# Varying a nanobody against a HIT domain protein

The starting design is a 116-residue nanobody, modelled against strands, loops and a short helical stretch of a HIT domain-containing protein from Methanobacteriales. All structures and binding effects here are computed predictions, and none is measured.

Target sequence: MIILAPDQRNLGTCVVALKRDEKELSRLKDEEWADFSQLVKKLESAMRKAFNSTHFNWGCLMNSAYQEDPPCPHLHWHFIPRYKNPVEFNGKIFDDPCFGKSTMYNRDPPIKLSSNFKTEIKKHILKYLKLKSGRDDKST

Starting nanobody: QLQLVESGGGLVQAGGSLRLSCTASGSDLYMGWFRQGPGKEREFVAYIWPSDGDQYYADSVKGRFTISRDNAKNTLYLQMNSLKSEDTAVYYCAAASIEYLMKYVWGKGTRVTVSS

Computed backbone of the complex, before any changes:
């Protein structure tokens, strides 16, 4: 399941969530690893074509789940496209002022977009995602 | 801000049925049920992905429990049939949202007691 992140300071930032109940990355099944490998190829290619992304950050963190006791994490990855050059989309310019550094150094406020704007981002990404069948690796 | 309200718990004889309900203010990822039996850790029961309706069940409840959601009412249901004493637990509604960074938001729980 691929979900657009609420904060679009890095255009195209997504969360990739495992649909099965699982808490730990080490317990991912072999077929799920193979599916993730194919998703990575498709998603990175789609972002390069859609937005001219330079490279990508991937992180399997689950930090917020551990604010509770007992914790109940759900396996997911953050996917953050990185941009050497600004990109324009739907009349808005997106840049990456921390390019070459961790996004943790970005002190700009989150970019909140309208539902219509987020729908246009999703449509544009989907244009470059080619799925043969099913929707397990795709979400809007 | 996301709030979950469960209902439908109670006392039932083994082999009986109950239907749990959970009303949410909204979720754009998935919703489900967890339970905690006496002296046990909280365990997964079932959940549904509202976007495509895909359902996932714990092995212990497959074929006996059915999860469903009314998207128009933001209401989650758990139909529990063929109840066993092992199903005695507090049942928690849970929702995951991207805005909460995939952290679960929990209801207060509803008690289900299955008597022999």
């Amino acid at each position: 399941m691929i979900i657009l992140a609420p904060d679009q300071r890095n255009l195209g930032t997504c969360v990739v969530a495992l649909k099965r109940d699982e808490k730990e990355l080490s317990r991912l099944k072999d077929e799920e690893w193979a599916d993730f490998s194919q998703l990575v190829k498709k998603l990175e290619s789609a972002m390069r074509k859609a937005f001219n992304s330079t490279h990508f950050n991937w992180g399997c963190l689950m930090n917020s789940a551990y604010q509770e006791d007992p914790p109940c994490p759900h396996l997911h990855w953050h996917f953050i496209p990185r941009y050497k050059n600004p990109v324009e989309f739907n009349g808005k310019i997106f840049d990456d002022p921390c390019f070459g550094k961790s996004t943790m150094y970005n002190r700009d406020p989150p970019i909140k977009l309208s539902s219509n704007f987020k729908t246009e981002i999703k449509k544009h990404i989907l244009k470059y995602l080619k799925l043969k069948s099913g929707r397990d690796d795709k979400s809007t | 801000q996301l709030q979950l309200v469960e209902s439908g718990g109670g006392l039932v004889q083994a082999g009986g049925s109950l239907r749990l309900s959970c009303t949410a203010s909204g979720s754009d990822l998935y919703m489900g049920w967890f339970r905690q039996g006496p002296g046990k850790e909280r365990e997964f029961v079932a959940y549904i992905w509202p976007s495509d309706g895909d359902q996932y069940y714990a092995d212990s409840v497959k074929g006996r429990f059915t999860i469903s959601r009314d998207n128009a009412k933001n209401t989650l249901y758990l139909q529990m049939n063929s109840l066993k004493s092992e199903d005695t637990a507090v049942y928690y509604c849970a929702a995951a949202s991207i805005e909460y960074l995939m952290k679960y938001v929990w209801g207060k729980g509803t008690r289900v007691t299955v008597s022999s």

Residues are numbered sequentially along each chain, without an antibody numbering scheme. The binder's Tyr47, Trp49, Asp52, Asp54 and Tyr56 gather around target Lys19. Its Ile98 and Met102 rest against the target's strands, while its Lys103, Tyr104 and Trp106 reach the stretch from target Ser64 to Cys72. Each variant makes one change to the incumbent, the best design so far.

## 1. Trp49 to Ser

The binder's Trp49 lies against target Met1 and Lys19 and hydrogen bonds to the Lys19 backbone. The predicted effect of changing it to Ser is strongly negative.

The variant cannot be placed reliably on the target. Serine probably leaves empty the space that the broad indole ring fills. Trp49 stays.

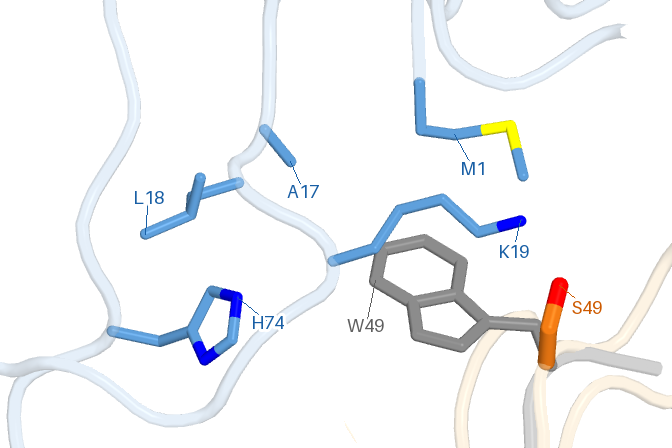
Trp49 to Ser, overlaid on the incumbent's pose, with the old side chain gray, the new one orange and target residues including Met1 and Lys19 blue. In every panel, a dashed line is a polar contact in that particular model; the discussion ignores those that don't recur across predictions.

## 2. Tyr56 to Phe

The binder's Tyr56 rests against target Lys19 and Arg20. With Phe in its place, predicted binding is about level with the incumbent.

Phenylalanine keeps both contacts, suggesting that the ring does the work and the hydroxyl adds little. The incumbent keeps Tyr56.

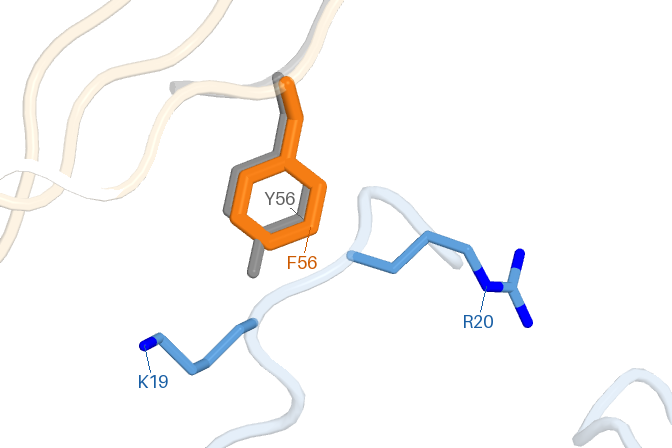
Tyr56 to Phe beside target Lys19 and Arg20.

## 3. Asp52 to Trp

The binder's Asp52 forms a salt bridge with target Lys19. Introducing Trp is expected to lower binding sharply.

No dependable pose emerges. The lost negative charge, the added bulk or both could be responsible, and the change is dropped.

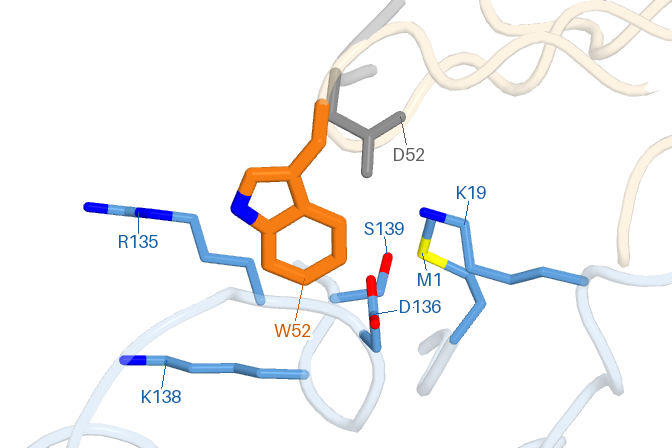
Asp52 to Trp, overlaid on the incumbent's pose, near target Met1, Lys19 and Lys138.

## 4. Tyr47 to Asn

The binder's Tyr47 hydrogen bonds to the backbone of target Lys19, Arg20 and Asp21, and touches all three as well as His74. The Asn variant is predicted to bind far better and becomes the incumbent.

Asn47 keeps only the bond to the Lys19 backbone, and binder Tyr30 loses its hydrogen bond to target His74. These losses do not explain the gain. Perhaps a small amide fits against this loop with less strain than a large ring.

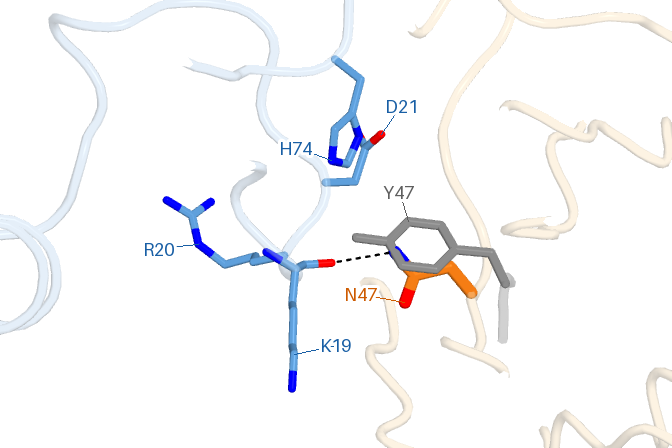
Tyr47 to Asn with target Lys19, Arg20, Asp21 and His74.

## 5. Tyr30 to Gln

The binder's Tyr30 still leans on target His74. The computed effect of changing it to Gln is roughly neutral.

Glutamine only grazes the histidine, so close ring packing seems dispensable in this design. Tyr30 is retained.

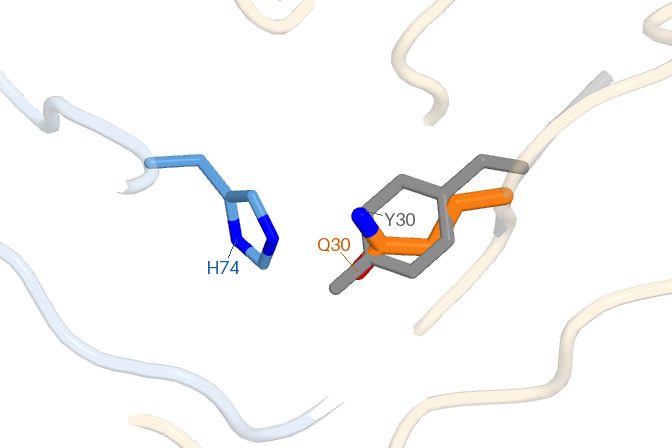
Tyr30 to Gln beside target His74.

## 6. Lys103 to Arg

The binder's Lys103 touches target Ser64 and Glu68, forming a salt bridge with the latter. With Arg here, modelled binding is essentially flat against the incumbent.

Arginine preserves those contacts and adds a hydrogen bond to target Gln67, without evident benefit. Either long, positive side chain appears to suit the site, and Lys103 stays.

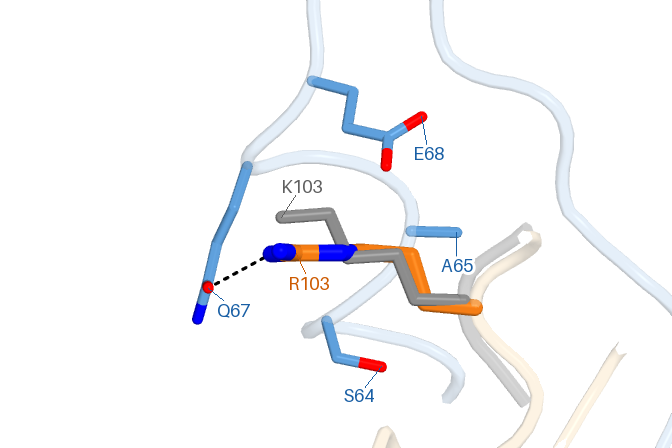
Lys103 to Arg with target Ser64, Gln67 and Glu68.

## 7. Tyr56 to Glu

The ring of binder Tyr56 lies along target Lys19 and Arg20. Introducing Glu is predicted to weaken binding greatly.

The variant has no trustworthy pose and is set aside. An acid might seem a natural partner for two basic residues, but the tolerance for Phe suggests that their long side chains prefer an aromatic face here.

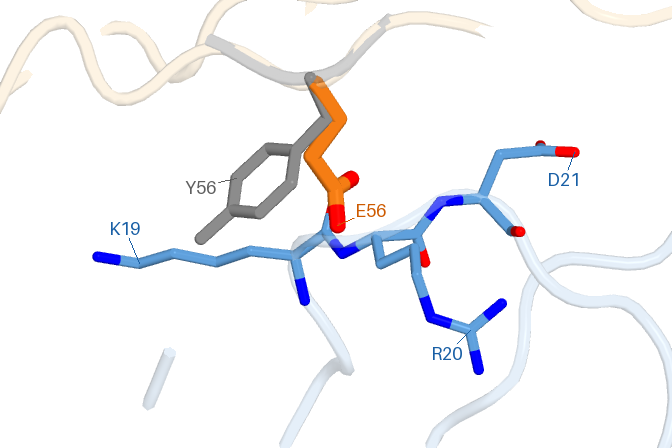
Tyr56 to Glu, overlaid on the incumbent's pose, near target Lys19, Arg20 and Asp21.

## 8. Tyr100 to Gly

The binder's Tyr100 makes only glancing contact with target Ser64. The Gly variant is expected to bind better and takes over as the incumbent.

Gly100 has just as little contact, so the interface offers no direct explanation. Glycine allows backbone angles that other residues disfavor, which may help this binder loop settle.

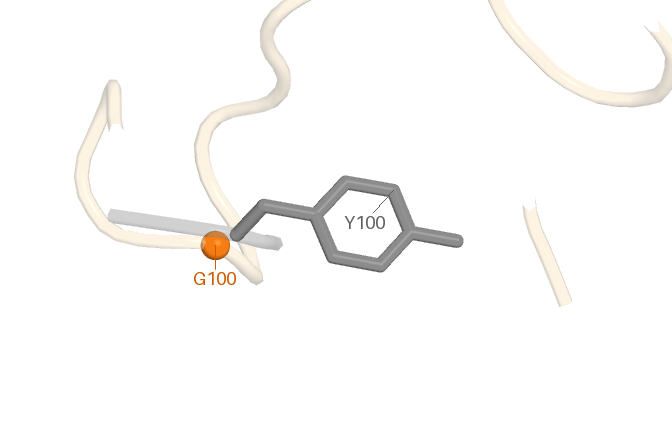
Tyr100 to Gly, with no target residue near enough to draw.

## 9. Lys103 to Tyr

In the new incumbent, Lys103 touches target Ser64 and Glu68 and hydrogen bonds to Gln67. The predicted effect of changing it to Tyr is negative.

Tyrosine keeps only the Ser64 contact. Binder Ile98 also comes away from target Pro6 and Val15, and binder Leu101 loses its backbone hydrogen bond to Ser64. A rigid, neutral ring probably suits the acidic Glu68 less well than Lys or Arg does, so Lys103 remains.

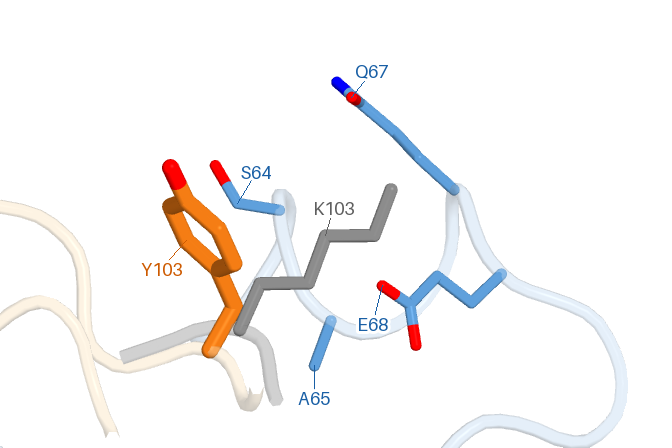
Lys103 to Tyr with target Ser64, Gln67 and Glu68.

## 10. Met102 to Asn

The binder's Met102 sits against target His74 and His76. With Asn substituted, predicted binding falls below the incumbent's.

Asparagine hydrogen bonds to target Ser64 and His76 and touches Ala65, while binder Trp49 and Leu101 gain packing contacts. However, hydrogen bonds from the Leu101 backbone to target Ser64 and from binder Trp106 to target Glu68 disappear. The new bonds may not repay those losses and the cost of stripping water from an amide. Met102 stays.

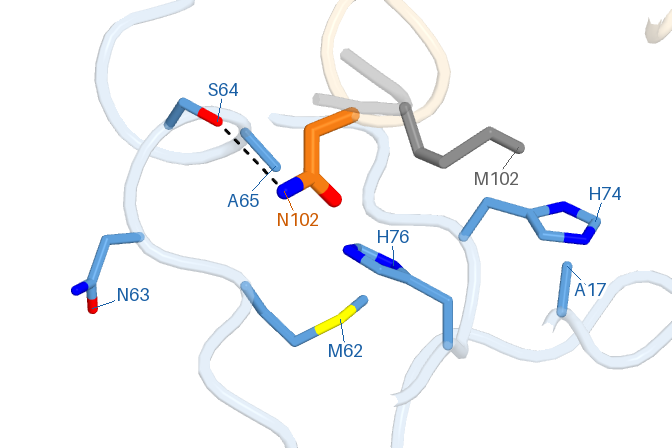
Met102 to Asn among target residues including Ser64, Ala65, His74 and His76.

## 11. Trp49 to Thr

The binder's Trp49 now touches target Met1, Ala17 and Lys19, and still bonds to the Lys19 backbone. The Thr variant is predicted to bind worse and is not kept.

Threonine reaches Met1 and Lys19 but loses Ala17 and the hydrogen bond. Among other shifts, binder Tyr30 picks up a bond to that backbone, while binder Leu29 leaves target Ile3. As with Ser, a small side chain seems unable to stand in for the indole.

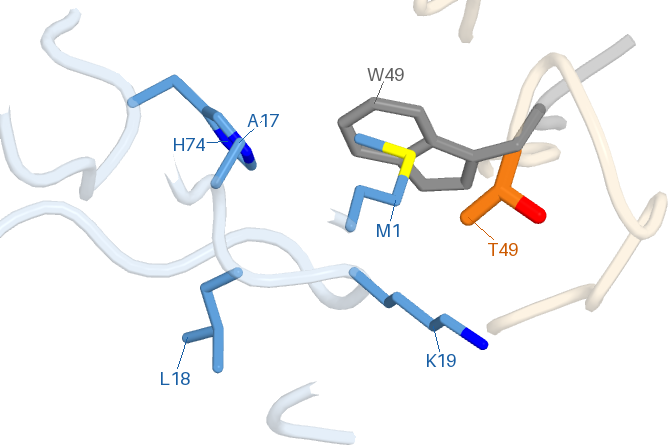
Trp49 to Thr near target Met1, Ala17 and Lys19.

## 12. Leu101 to Tyr

The binder's Leu101 hydrogen bonds to target Ser64 through its backbone. Introducing Tyr is expected to raise binding, and this variant becomes the incumbent.

Tyr101 trades that bond for packing against target Pro6, Val15 and His78, and binder Met102 gains contact with target Ala17. The larger ring probably helps by covering a mostly nonpolar patch that leucine leaves unused.

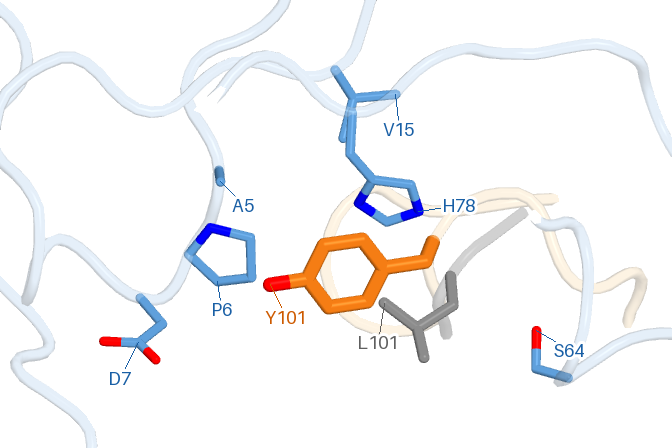
Leu101 to Tyr with target Pro6, Val15, Ser64 and His78.

## 13. Tyr30 to His

The binder's Tyr30 rests on target His74. The modelled effect of changing it to His is negative, so Tyr30 stays.

His30 finds no lasting contact, and binder Met102 loses His74, although binder Glu99 gains a salt bridge to target Lys112. Since Gln was tolerated with little contact, lost packing at position 30 is an incomplete explanation. The shifts elsewhere, or the different incumbent, may matter.

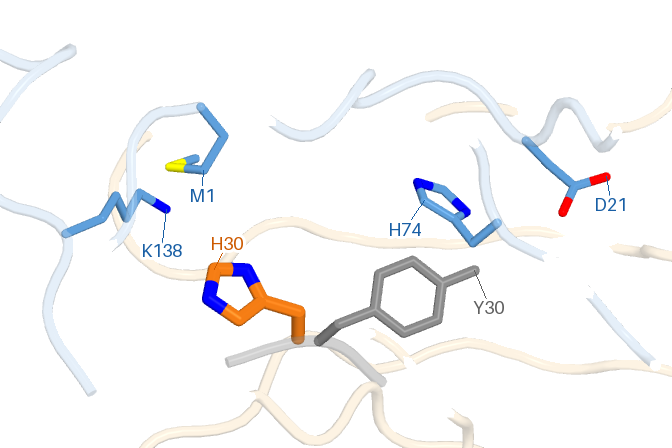
Tyr30 to His with target Met1, Asp21, His74 and Lys138.

## 14. Asp52 to Ser

The binder's Asp52 still pairs with the charge of target Lys19. With Ser here, computed binding drops far below the incumbent's.

Serine scarcely reaches the lysine. A small and a large neutral replacement both fare badly, which points to the salt bridge as the important feature. Asp52 is retained.

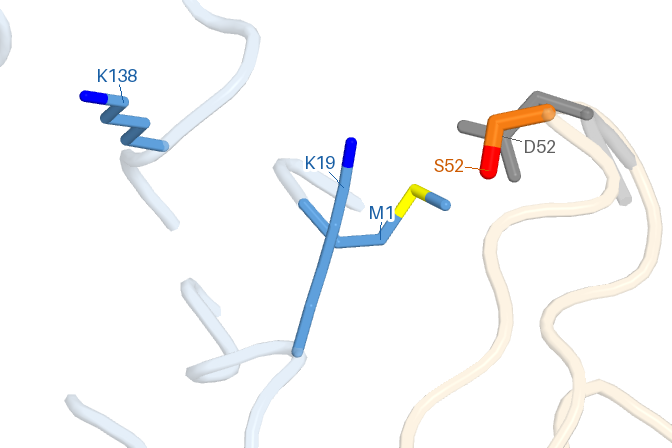
Asp52 to Ser near target Met1, Lys19 and Lys138.

## 15. Tyr104 to His

The binder's Tyr104 lies against target Cys72 and His74 and hydrogen bonds to His74. Introducing His is predicted to lower binding.

Histidine keeps the Cys72 contact and bonds to its backbone but loses His74, while binder Lys103 stops packing against target Glu68. The shorter side chain probably cannot span both partners, and the change is dropped.

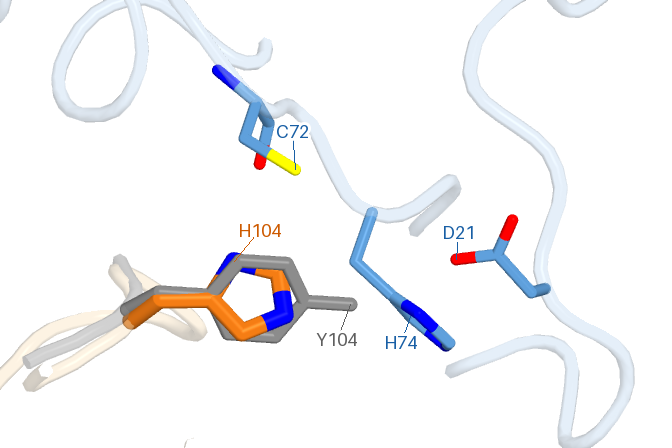
Tyr104 to His with target Asp21, Cys72 and His74.

## 16. Leu29 to Phe

The binder's Leu29 touches target Ile3. The Phe variant is expected to bind worse, so Leu29 remains.

Phenylalanine still meets Ile3, and binder Glu99 and Gly100 even gain contacts with target Pro6 and Ser64, respectively. The contacts leave the decline unexplained, though a flat ring may fit less comfortably than branched leucine.

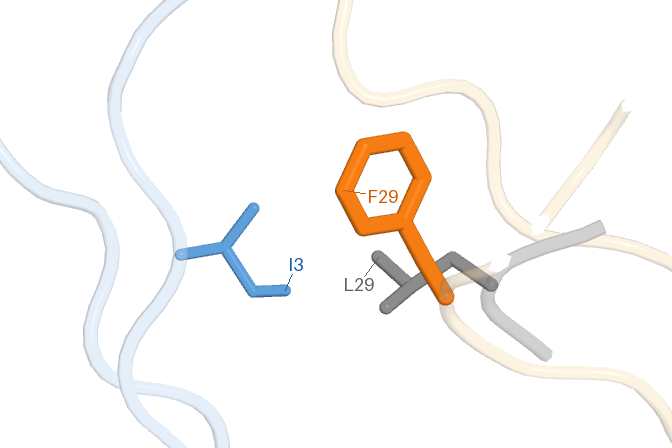
Leu29 to Phe beside target Ile3.

## What this target wants from a binder

The best design overall carries Tyr47 to Asn, Tyr100 to Gly and Leu101 to Tyr. It is predicted to bind far better than the start, with a confidently modelled interface.

Final sequence: QLQLVESGGGLVQAGGSLRLSCTASGSDLYMGWFRQGPGKEREFVANIWPSDGDQYYADSVKGRFTISRDNAKNTLYLQMNSLKSEDTAVYYCAAASIEGYMKYVWGKGTRVTVSS

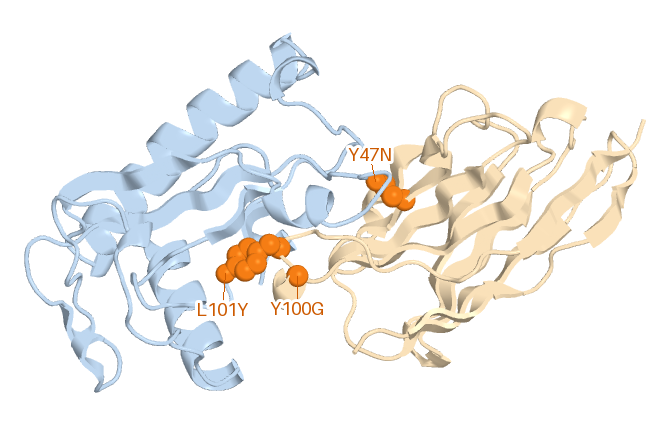
The final complex, with the target pale blue, the binder pale orange and the side chains that differ from the start as orange spheres.

Around target Lys19, the predictions favor an acid at binder position 52, tryptophan at 49 and an aromatic ring at 56, with compact Asn preferred over Tyr at 47. Removing the charge at 52, shrinking 49 to Ser or putting Glu at 56 brings the largest predicted losses.

Along the target's strands and helix, they favor Gly at binder position 100, Tyr at 101 over target Pro6 and Val15, and nonpolar Met over Asn at 102. Binder position 103 does best with a long, positive side chain near target Glu68, and 104 with a tyrosine that reaches target His74. They argue against Tyr at binder position 103, His at 30 or 104, and Phe in place of Leu29. Extra contacts alone are a poor guide, since several variants gain hydrogen bonds and still lose predicted binding.